Client: My target is a minor tail protein, possibly just one domain of it, and my binder is a nanobody aimed at a mostly helical site.

Target: MKLDTRSATERAKLDIANLWSGGHIGLHTAQWGYKVVEQLFTPDTVYASIAPDNGDLTFYWRGGDRSVHLDLFSDKTCWMAATRPGKRFKHYSRDGEIADWMRDELADFSAAIEAANPNWREQEL

Starting nanobody: EVQLLESGGGLVQPGGSLRLSCAASGFTFSTLAMSWVRQAPGKGPEWVSGINASGGNTYYADSVKGRFTISRDNSKNTLYLQMNSLRAEDTAVYYCAKLTYDSSTGDLVEYRGQGTLVTVSS

Predicted structure:
């Protein structure tokens, strides 16, 4: 039997490889993207929308009045911003490490989506 | 284990055509995006074309758009590059490529076969 539902990590890796094969991102950006999804995503992470941005890589989540935006740059820096009711913030990581605050922010977003829509794995977000 | 074997290269006159093949084994070909890269003598590698796992999306460098066509046959584990209207500047070793983890470093790398030489000369 094969499970029909991919994890957010598996979907992200497929999307990154497709962008690489299409010449939209280089190997260094793909490497950084794979590292980030392996270190940042959990089994509960909501599916990301992933797009190239001028050779860099952008992850985007949106659900209701909440959003998370994560930019990865080929120099292995990244930038995360999130919005939620009454609050908006952004943070940078310069050393290629995925910080606990990034994990917490994405976990909080994913938990809110799960509470609001337990069937999110079956829908595009 | 994992193998990529390119074939179909040769000597051709400008304006001619060649069809390259890449035979894949040792991995599940149908689930992976693939690309063609080329390397001219004394130069760095150059991305040429890419294709997603199903074959539904194809991509080309500007230098080859309209002349080259990438395709795949997942039932035969084979990637193709049809090259038409060849020019002298297309002379290079052509490689098919995929992303994989290097078992010794754990790093994601671009894995290529040994390549097939295309020479375009009058």
């Amino acid at each position: 039997m094969k499970l029909d539902t991919r994890s957010a990590t598996e979907r992200a890796k497929l999307d990154i490889a497709n962008l690489w094969s299409g010449g939209h991102i280089g190997l260094h950006t793909a490497q950084w993207g794979y590292k980030v999804v392996e270190q940042l995503f959990t089994p509960d992470t909501v599916y990301a929308s992933i797009a190239p941005d001028n050779g860099d890589l952008t992850f985007y989540w949106r659900g209701g009045d909440r959003s998370v935006h994560l930019d990865l740059f080929s120099d292995k820096t990244c930038w995360m911003a999130a919005t939620r009711p009454g609050k908006r913030f952004k943070h940078y990581s310069r050393d290629g490490e995925i910080a606990d605050w990034m994990r917490d922010e994405l976990a909080d977003f994913s938990a809110a989506i799960e509470a609001a829509n337990p069937n999110w794995r079956e829908q595009e977000l | 284990e994992v193998q990529l074997l390119e074939s179909g290269g040769g000597l051709v006159q400008p304006g001619g055509s060649l069809r390259l093949s890449c035979a894949a084994s040792g991995f599940t070909f149908s689930t992976l995006a693939m690309s063609w890269v080329r390397q001219a003598p004394g130069k760095g590698p150059e991305w040429v074309s890419g294709i997603n796992a199903s074959g539904g999306n194809t991509y080309y460098a500007d230098s080859v758009k309209g002349r080259f066509t990438i395709s795949r046959d997942n039932s035969k584990n084979t990637l193709y590059l049809q090259m038409n209207s060849l020019r002298a500047e297309d002379t290079a070793v052509y490689y098919c490529a995929k992303l994989t983890y290097d078992s010794s470093t754990g790093d994601l790398v671009e894995y290529r076969g040994q390549g097939t030489l295309v020479t375009v000369s009058s």

How do they meet?

Consultant: The site is two helical stretches and the loop between them. Numbering runs sequentially along each chain, not by an antibody scheme. Binder Ser35, Ala97, Leu99 and Glu110 surround target Trp20, while framework Trp47 lies against target Ser21 to Gly23. In CDR3, Tyr101 and Leu108 reach target Tyr34. All structures and binding effects here are computed, and would take experiments to confirm.

Client: What does T31L/V109L do?

Consultant: Computed binding stays about level. Binder position 31 in CDR1 only grazes target Leu14, and 109 in CDR3 grazes target Leu27, before and after. Binder Tyr101 loses its hydrogen bonds to target Lys13 and Glu38, which suggests they are dispensable. The starting design remains the parent, the best so far and the base for new swaps.

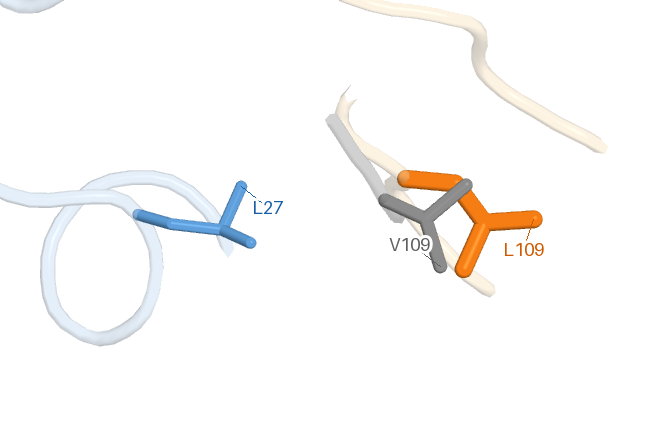
V109L beside target Leu27, with the old side chain gray, the new one orange and target residues blue. Throughout, dashed lines are the polar contacts of just the one model drawn; some don't hold up in repeat predictions, and the text doesn't count them.

Client: And I51H/E110F?

Consultant: That candidate is expected to reduce affinity greatly. In the parent, CDR2's Ile51 skims target Ser21, and Glu110 rests against target Trp20 and Leu27. No reliable binding arrangement emerges afterward. A rigid phenylalanine ring might crowd that patch, but either swap could be responsible.

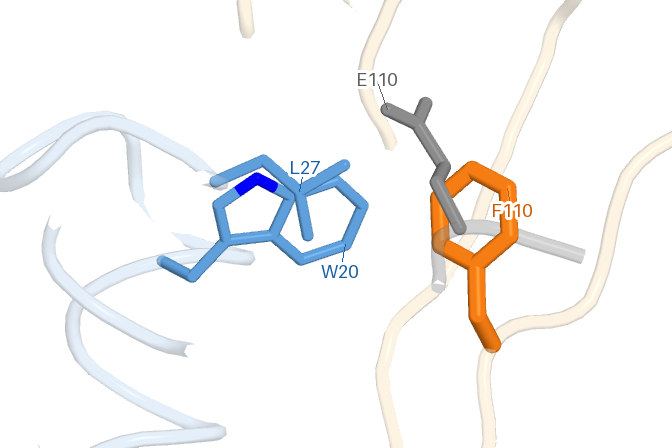
E110F with target Trp20 and Leu27.

Client: How about G50T/L99I/Y101A?

Consultant: Computed binding goes down sharply, and the nanobody's placement becomes uncertain. Threonine adds bulk where CDR2's Gly50 sat near target Ser21. Isoleucine branches closer to the backbone than Leu99, which fitted against target Ala17 and Trp20. Alanine removes the ring that met target Tyr34. Their effects can't be separated.

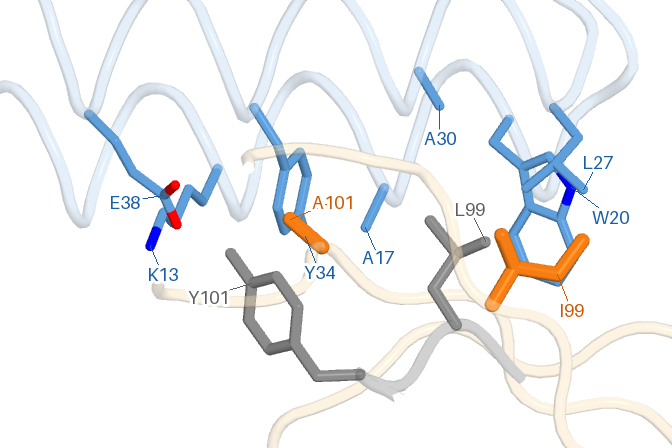
L99I/Y101A laid onto the parent's pose, near target Ala17, Trp20 and Tyr34.

Client: What happens with M34D/D107N/L108Y?

Consultant: It is expected to enhance affinity and becomes the parent. Like leucine, binder Tyr108 touches target Tyr34 and hydrogen-bonds through its backbone to Gln31, but it also reaches and bonds to target Glu38. That longer, polar-tipped side chain may help, though no swap is isolated. CDR1's Asp34 only brushes target Trp20 and Ser21, and position 107 still has no stable contact. Binder Ala33 and Glu110 gain interactions with Trp20, while Tyr101 loses its hydrogen bonds and Tyr34 contact.

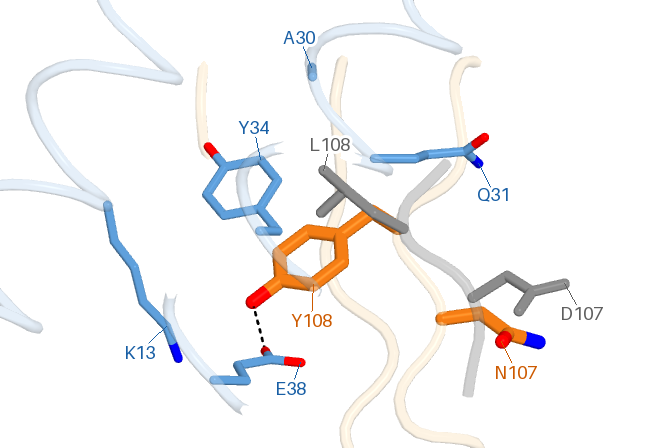
D107N/L108Y near target Gln31, Tyr34 and Glu38.

Client: And S30T/N52S/V109S on that parent?

Consultant: Computed binding goes up, so all three carry forward. Their own contacts don't explain it: CDR1's Thr30 has no consistent partner, CDR2's Ser52 gives up asparagine's hydrogen bond to target Asn18, and Ser109 remains marginal at target Leu27. The benefit may be indirect. Binder Asn107 now lies against target Gln31 and bonds to its backbone, and Tyr101 regains target Tyr34, although Tyr108 loses its Glu38 bond.

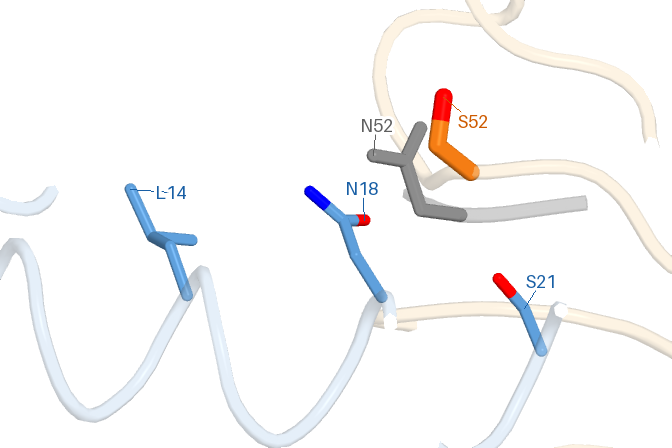
N52S with target Leu14, Asn18 and Ser21.

Client: What about Y59T/L99E/N107G?

Consultant: This should greatly reduce predicted affinity, with no dependable complex to inspect. Glutamate would put a charge where binder Leu99 met nonpolar surfaces of target Ala17 and Trp20, which is plausibly costly. But the candidate also removes CDR2's Tyr59 ring from target Ser21 and Gly22, and Asn107's side chain from target Gln31 and Tyr34.

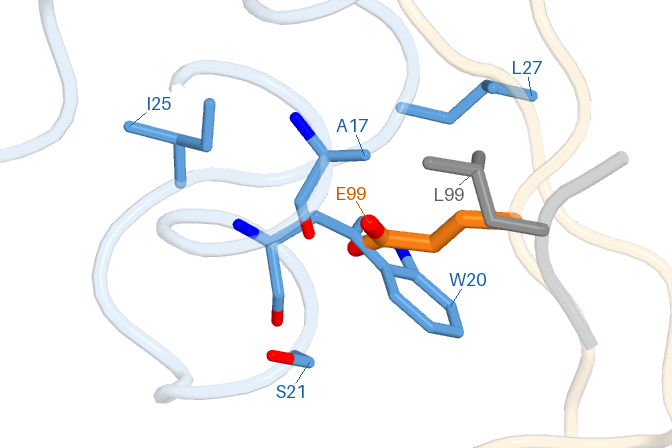
L99E laid onto the parent's pose, among target Ala17, Trp20 and Leu27.

Client: How does D34E/G50A fare?

Consultant: Computed binding goes down steeply, leaving no trustworthy pose. Each swap adds just one carbon, and both original residues only skirt target Ser21, so lost contacts explain little. Perhaps the nanobody has no room there for larger side chains.

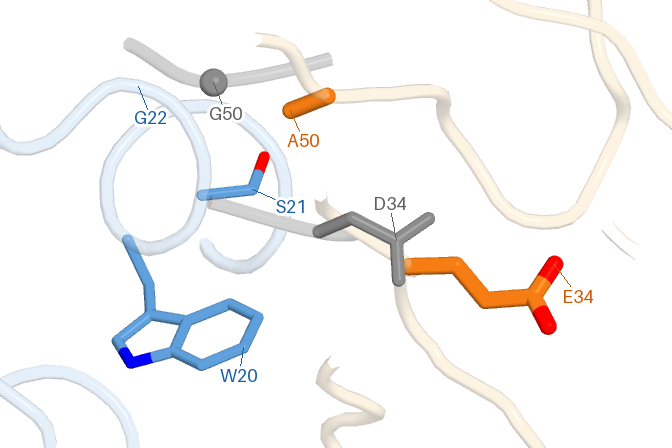
D34E/G50A near target Trp20, Ser21 and Gly22.

Client: And T30M/L99V/G106M?

Consultant: The set is expected to reduce affinity severely, and its new contacts can't be read with confidence. Binder Thr30 had no regular partner and Gly106 hardly reached target Tyr34. Valine may be too short to replace Leu99 against target Ala17 and Trp20, although either methionine could also interfere.

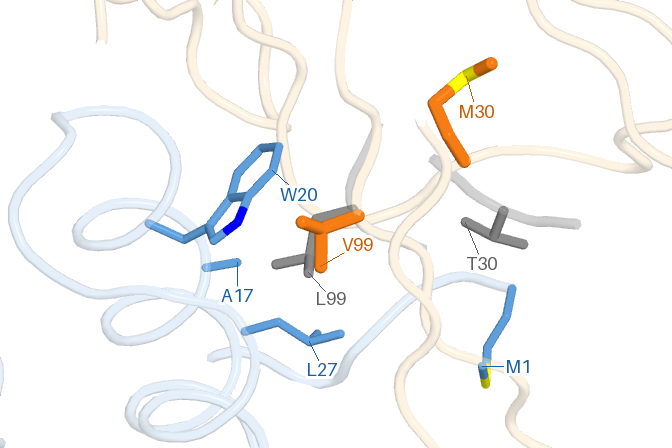
T30M/L99V laid onto the parent's pose, with target Met1, Ala17, Trp20 and Leu27.

Client: What comes of S35T/A97V/Y108P?

Consultant: Expected affinity is essentially unchanged, so the parent stays. Binder Thr35 and Val97, both slightly larger, still meet target Trp20. In this parent, Tyr108 bonds to target Lys13's backbone and contacts Ile16, Ala30, Gln31 and Tyr34. Proline keeps the last two and the backbone hydrogen bond to Gln31, which its carbonyl can still accept. Binder Asn107 loses its contacts while Leu32 gains target Tyr34, so gains and losses may cancel.

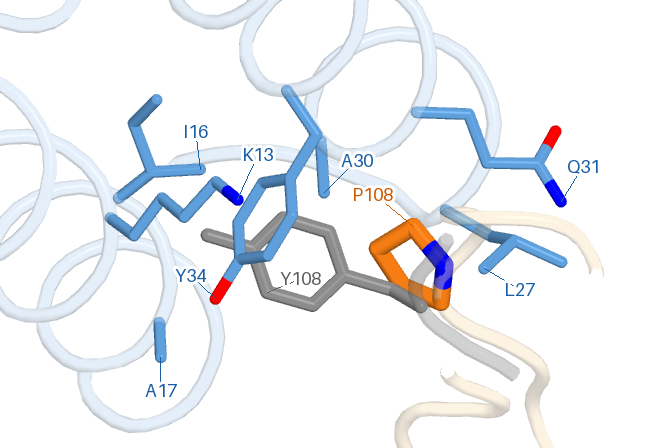
Y108P among target Lys13, Ile16, Gln31 and Tyr34.

Client: What about T105I/G106N?

Consultant: Computed binding goes up, making this the parent. Where glycine had no side chain to offer, CDR3's Asn106 hydrogen-bonds to target Tyr34 and Glu38. An amide both donates and accepts hydrogen bonds, which suits a neighboring hydroxyl and carboxylate. Binder Ile105 gains only a glancing contact with target Gln31, so Asn106 is the likelier contributor, though it isn't tested alone.

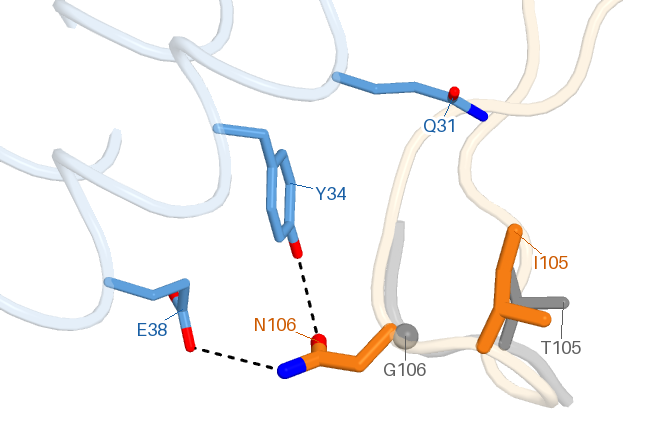
T105I/G106N with target Gln31, Tyr34 and Glu38.

Client: And S52Q/Y108I?

Consultant: That pair is expected to reduce affinity. Binder Gln52 gains a hydrogen bond to target Asn18. Ile108 picks up target Leu27 but loses tyrosine's reach to Ile16 and the Lys13 backbone. Binder Asn106 also loses its bond to target Tyr34, and Leu32 and Tyr101 lose packing, apparently outweighing the gains.

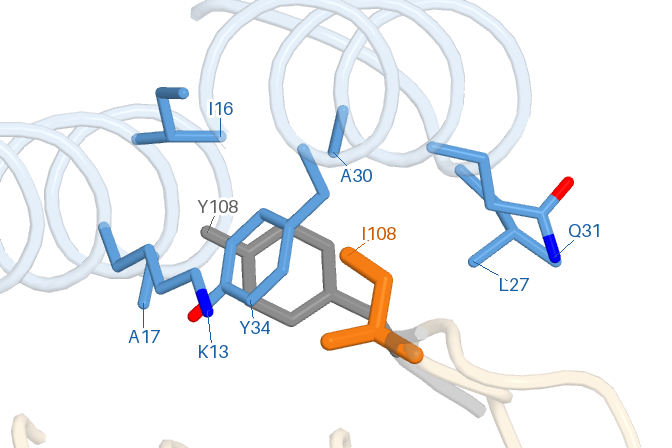
Y108I near target Ile16, Leu27, Gln31 and Tyr34.

Client: What does L99M/N107W/E110I do?

Consultant: Computed binding goes far down, with no settled docking. Binder Leu99 and Glu110 both flanked target Trp20, and Asn107 bonded to target Gln31's backbone. The replacements are all hydrophobic, so shape and polar pairing may matter more here than added greasy surface.

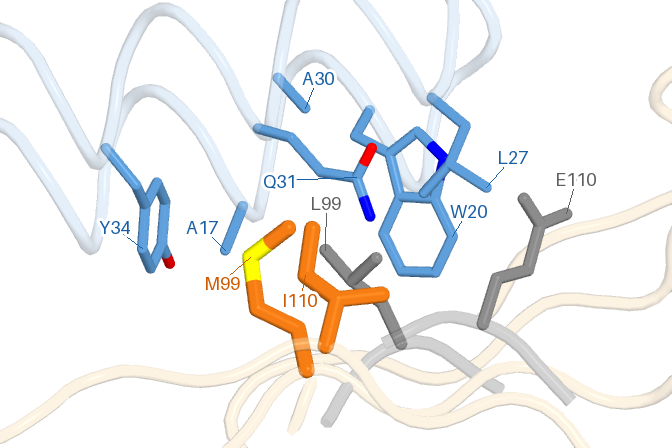
L99M/E110I around target Ala17, Trp20 and Leu27.

Client: How about S52D/N107D?

Consultant: It is expected to reduce affinity greatly. Binder position 52 stays peripheral to target Asn18 and Ser21. Asp107 loses asparagine's packing and its bond to target Gln31's backbone, plausibly because aspartate cannot donate a hydrogen to a carbonyl. Binder Asn106's bond to target Tyr34 also goes, although Tyr108 gains one to target Glu38.

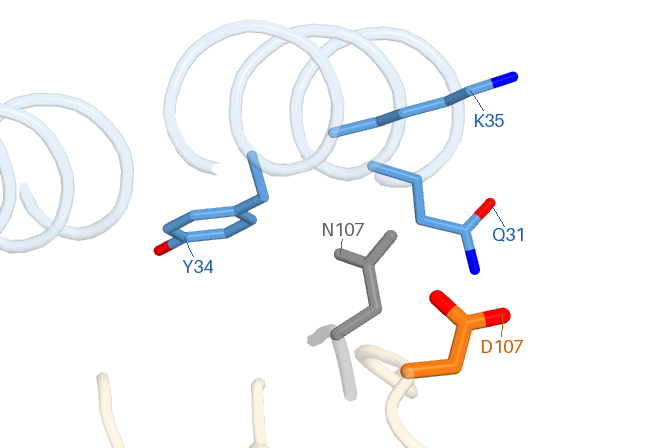
N107D beside target Gln31, Tyr34 and Lys35.

Client: And N106G/N107D?

Consultant: Computed binding goes down heavily. Both positions revert to their starting residues: Gly106 forfeits the bonds to target Tyr34 and Glu38, and Asp107 scarcely meets target Gln31. Binder Tyr108 trades its Lys13 backbone bond for one to Glu38. The adjacent amides seem to help anchor CDR3.

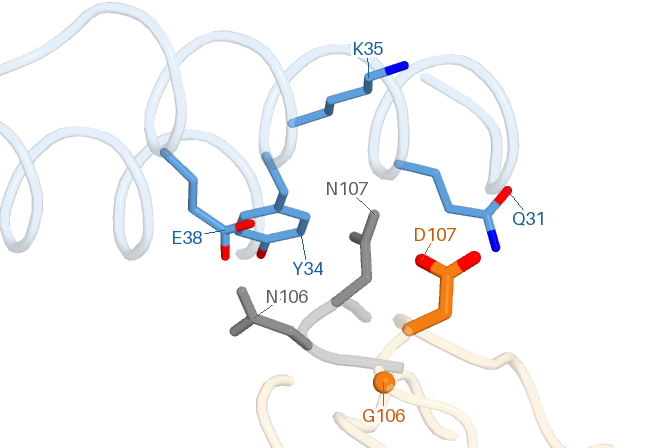
N106G/N107D with target Gln31, Tyr34, Lys35 and Glu38.

Client: What happens with D34S/Y108N?

Consultant: A large drop in affinity is expected. Binder position 34 still only brushes target Trp20 and Ser21. Asn108 keeps the backbone bond to target Gln31 and contact with Tyr34, but loses the ring's wider packing, and Asn106 loses both hydrogen bonds. A small polar residue probably covers this surface poorly, though Ser34 may contribute.

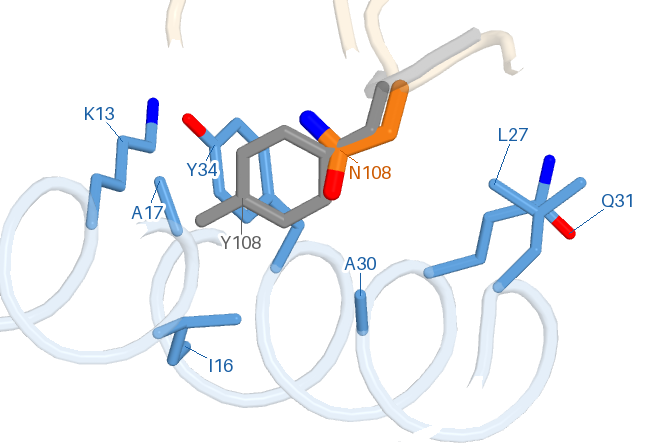
Y108N among target Ile16, Ala30, Gln31 and Tyr34.

Client: What about N107D/Y108L/S109L?

Consultant: Here computed binding goes down. Binder Asp107 touches target Gln31 without bonding to its backbone. Leu108 covers target Ala30, Gln31 and Tyr34 but misses Ile16 and Lys13, while Leu109 stays at the edge of target Leu27. Binder Asn106 again loses both bonds, suggesting that it depends on its neighbors.

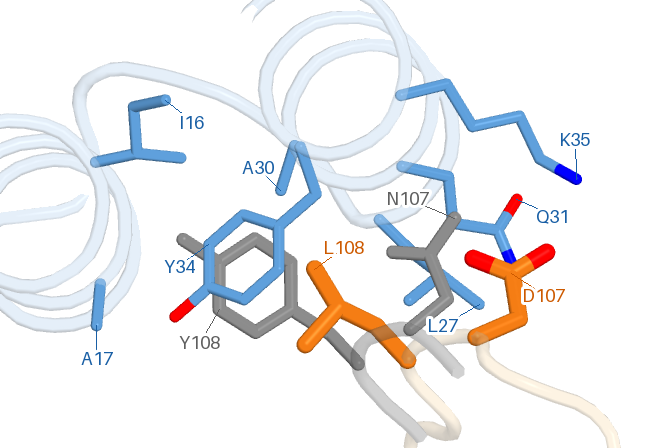
N107D/Y108L near target Ile16, Ala30, Gln31 and Tyr34.

Client: And A33T/L99F/Y108L?

Consultant: This candidate is expected to reduce affinity sharply, and yields no credible bound arrangement. Binder Ala33 and Leu99 both sat against target Trp20, so enlarging them may overcrowd it. Leucine at 108 also lacks tyrosine's reach toward target Lys13.

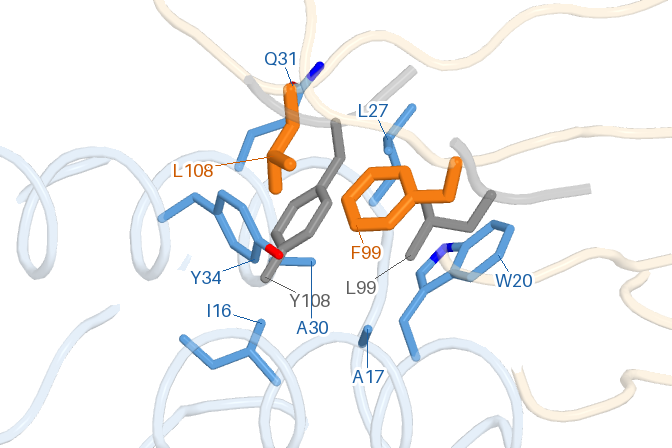
L99F/Y108L with target Ala17, Trp20, Gln31 and Tyr34.

Client: Which design comes out best overall?

Consultant: The one combining M34D/D107N/L108Y, S30T/N52S/V109S and T105I/G106N. Its computed binding is far above the start's, and its interface is confidently predicted.

Final nanobody: EVQLLESGGGLVQPGGSLRLSCAASGFTFTTLADSWVRQAPGKGPEWVSGISASGGNTYYADSVKGRFTISRDNSKNTLYLQMNSLRAEDTAVYYCAKLTYDSSINNYSEYRGQGTLVTVSS

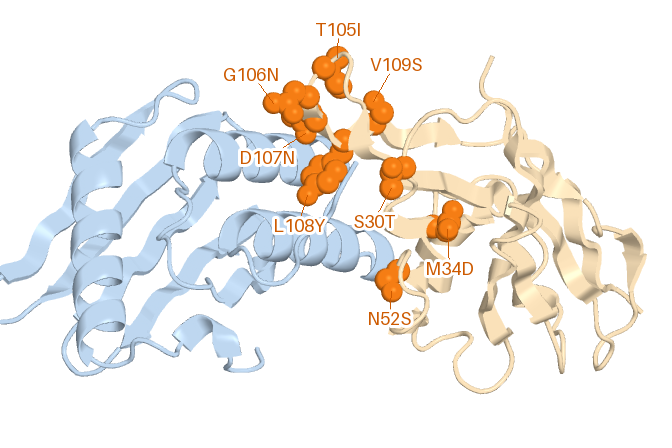
The whole final complex, with the target pale blue, the binder pale orange and side chains that differ from the start as orange spheres.

Client: So what does this target want from a binder?

Consultant: The predictions favor a close fit around target Trp20: small side chains at binder 33, 35 and 97, with Leu99 and Glu110. Beside these, aromatic Trp47 and Tyr59 cover target Ser21 and Gly22. Along target Gln31, Tyr34 and Glu38, they favor neutral, hydrogen-bonding amides at binder 106 and 107, plus a broadly packing tyrosine at 108, although proline there is tolerated in one combination.

They disfavor candidates that replace Leu99, enlarge Gly50, make Glu110 hydrophobic, return aspartate to 107 or put a small polar residue at 108. Each of those swaps comes with others, so the individual warnings remain inferences.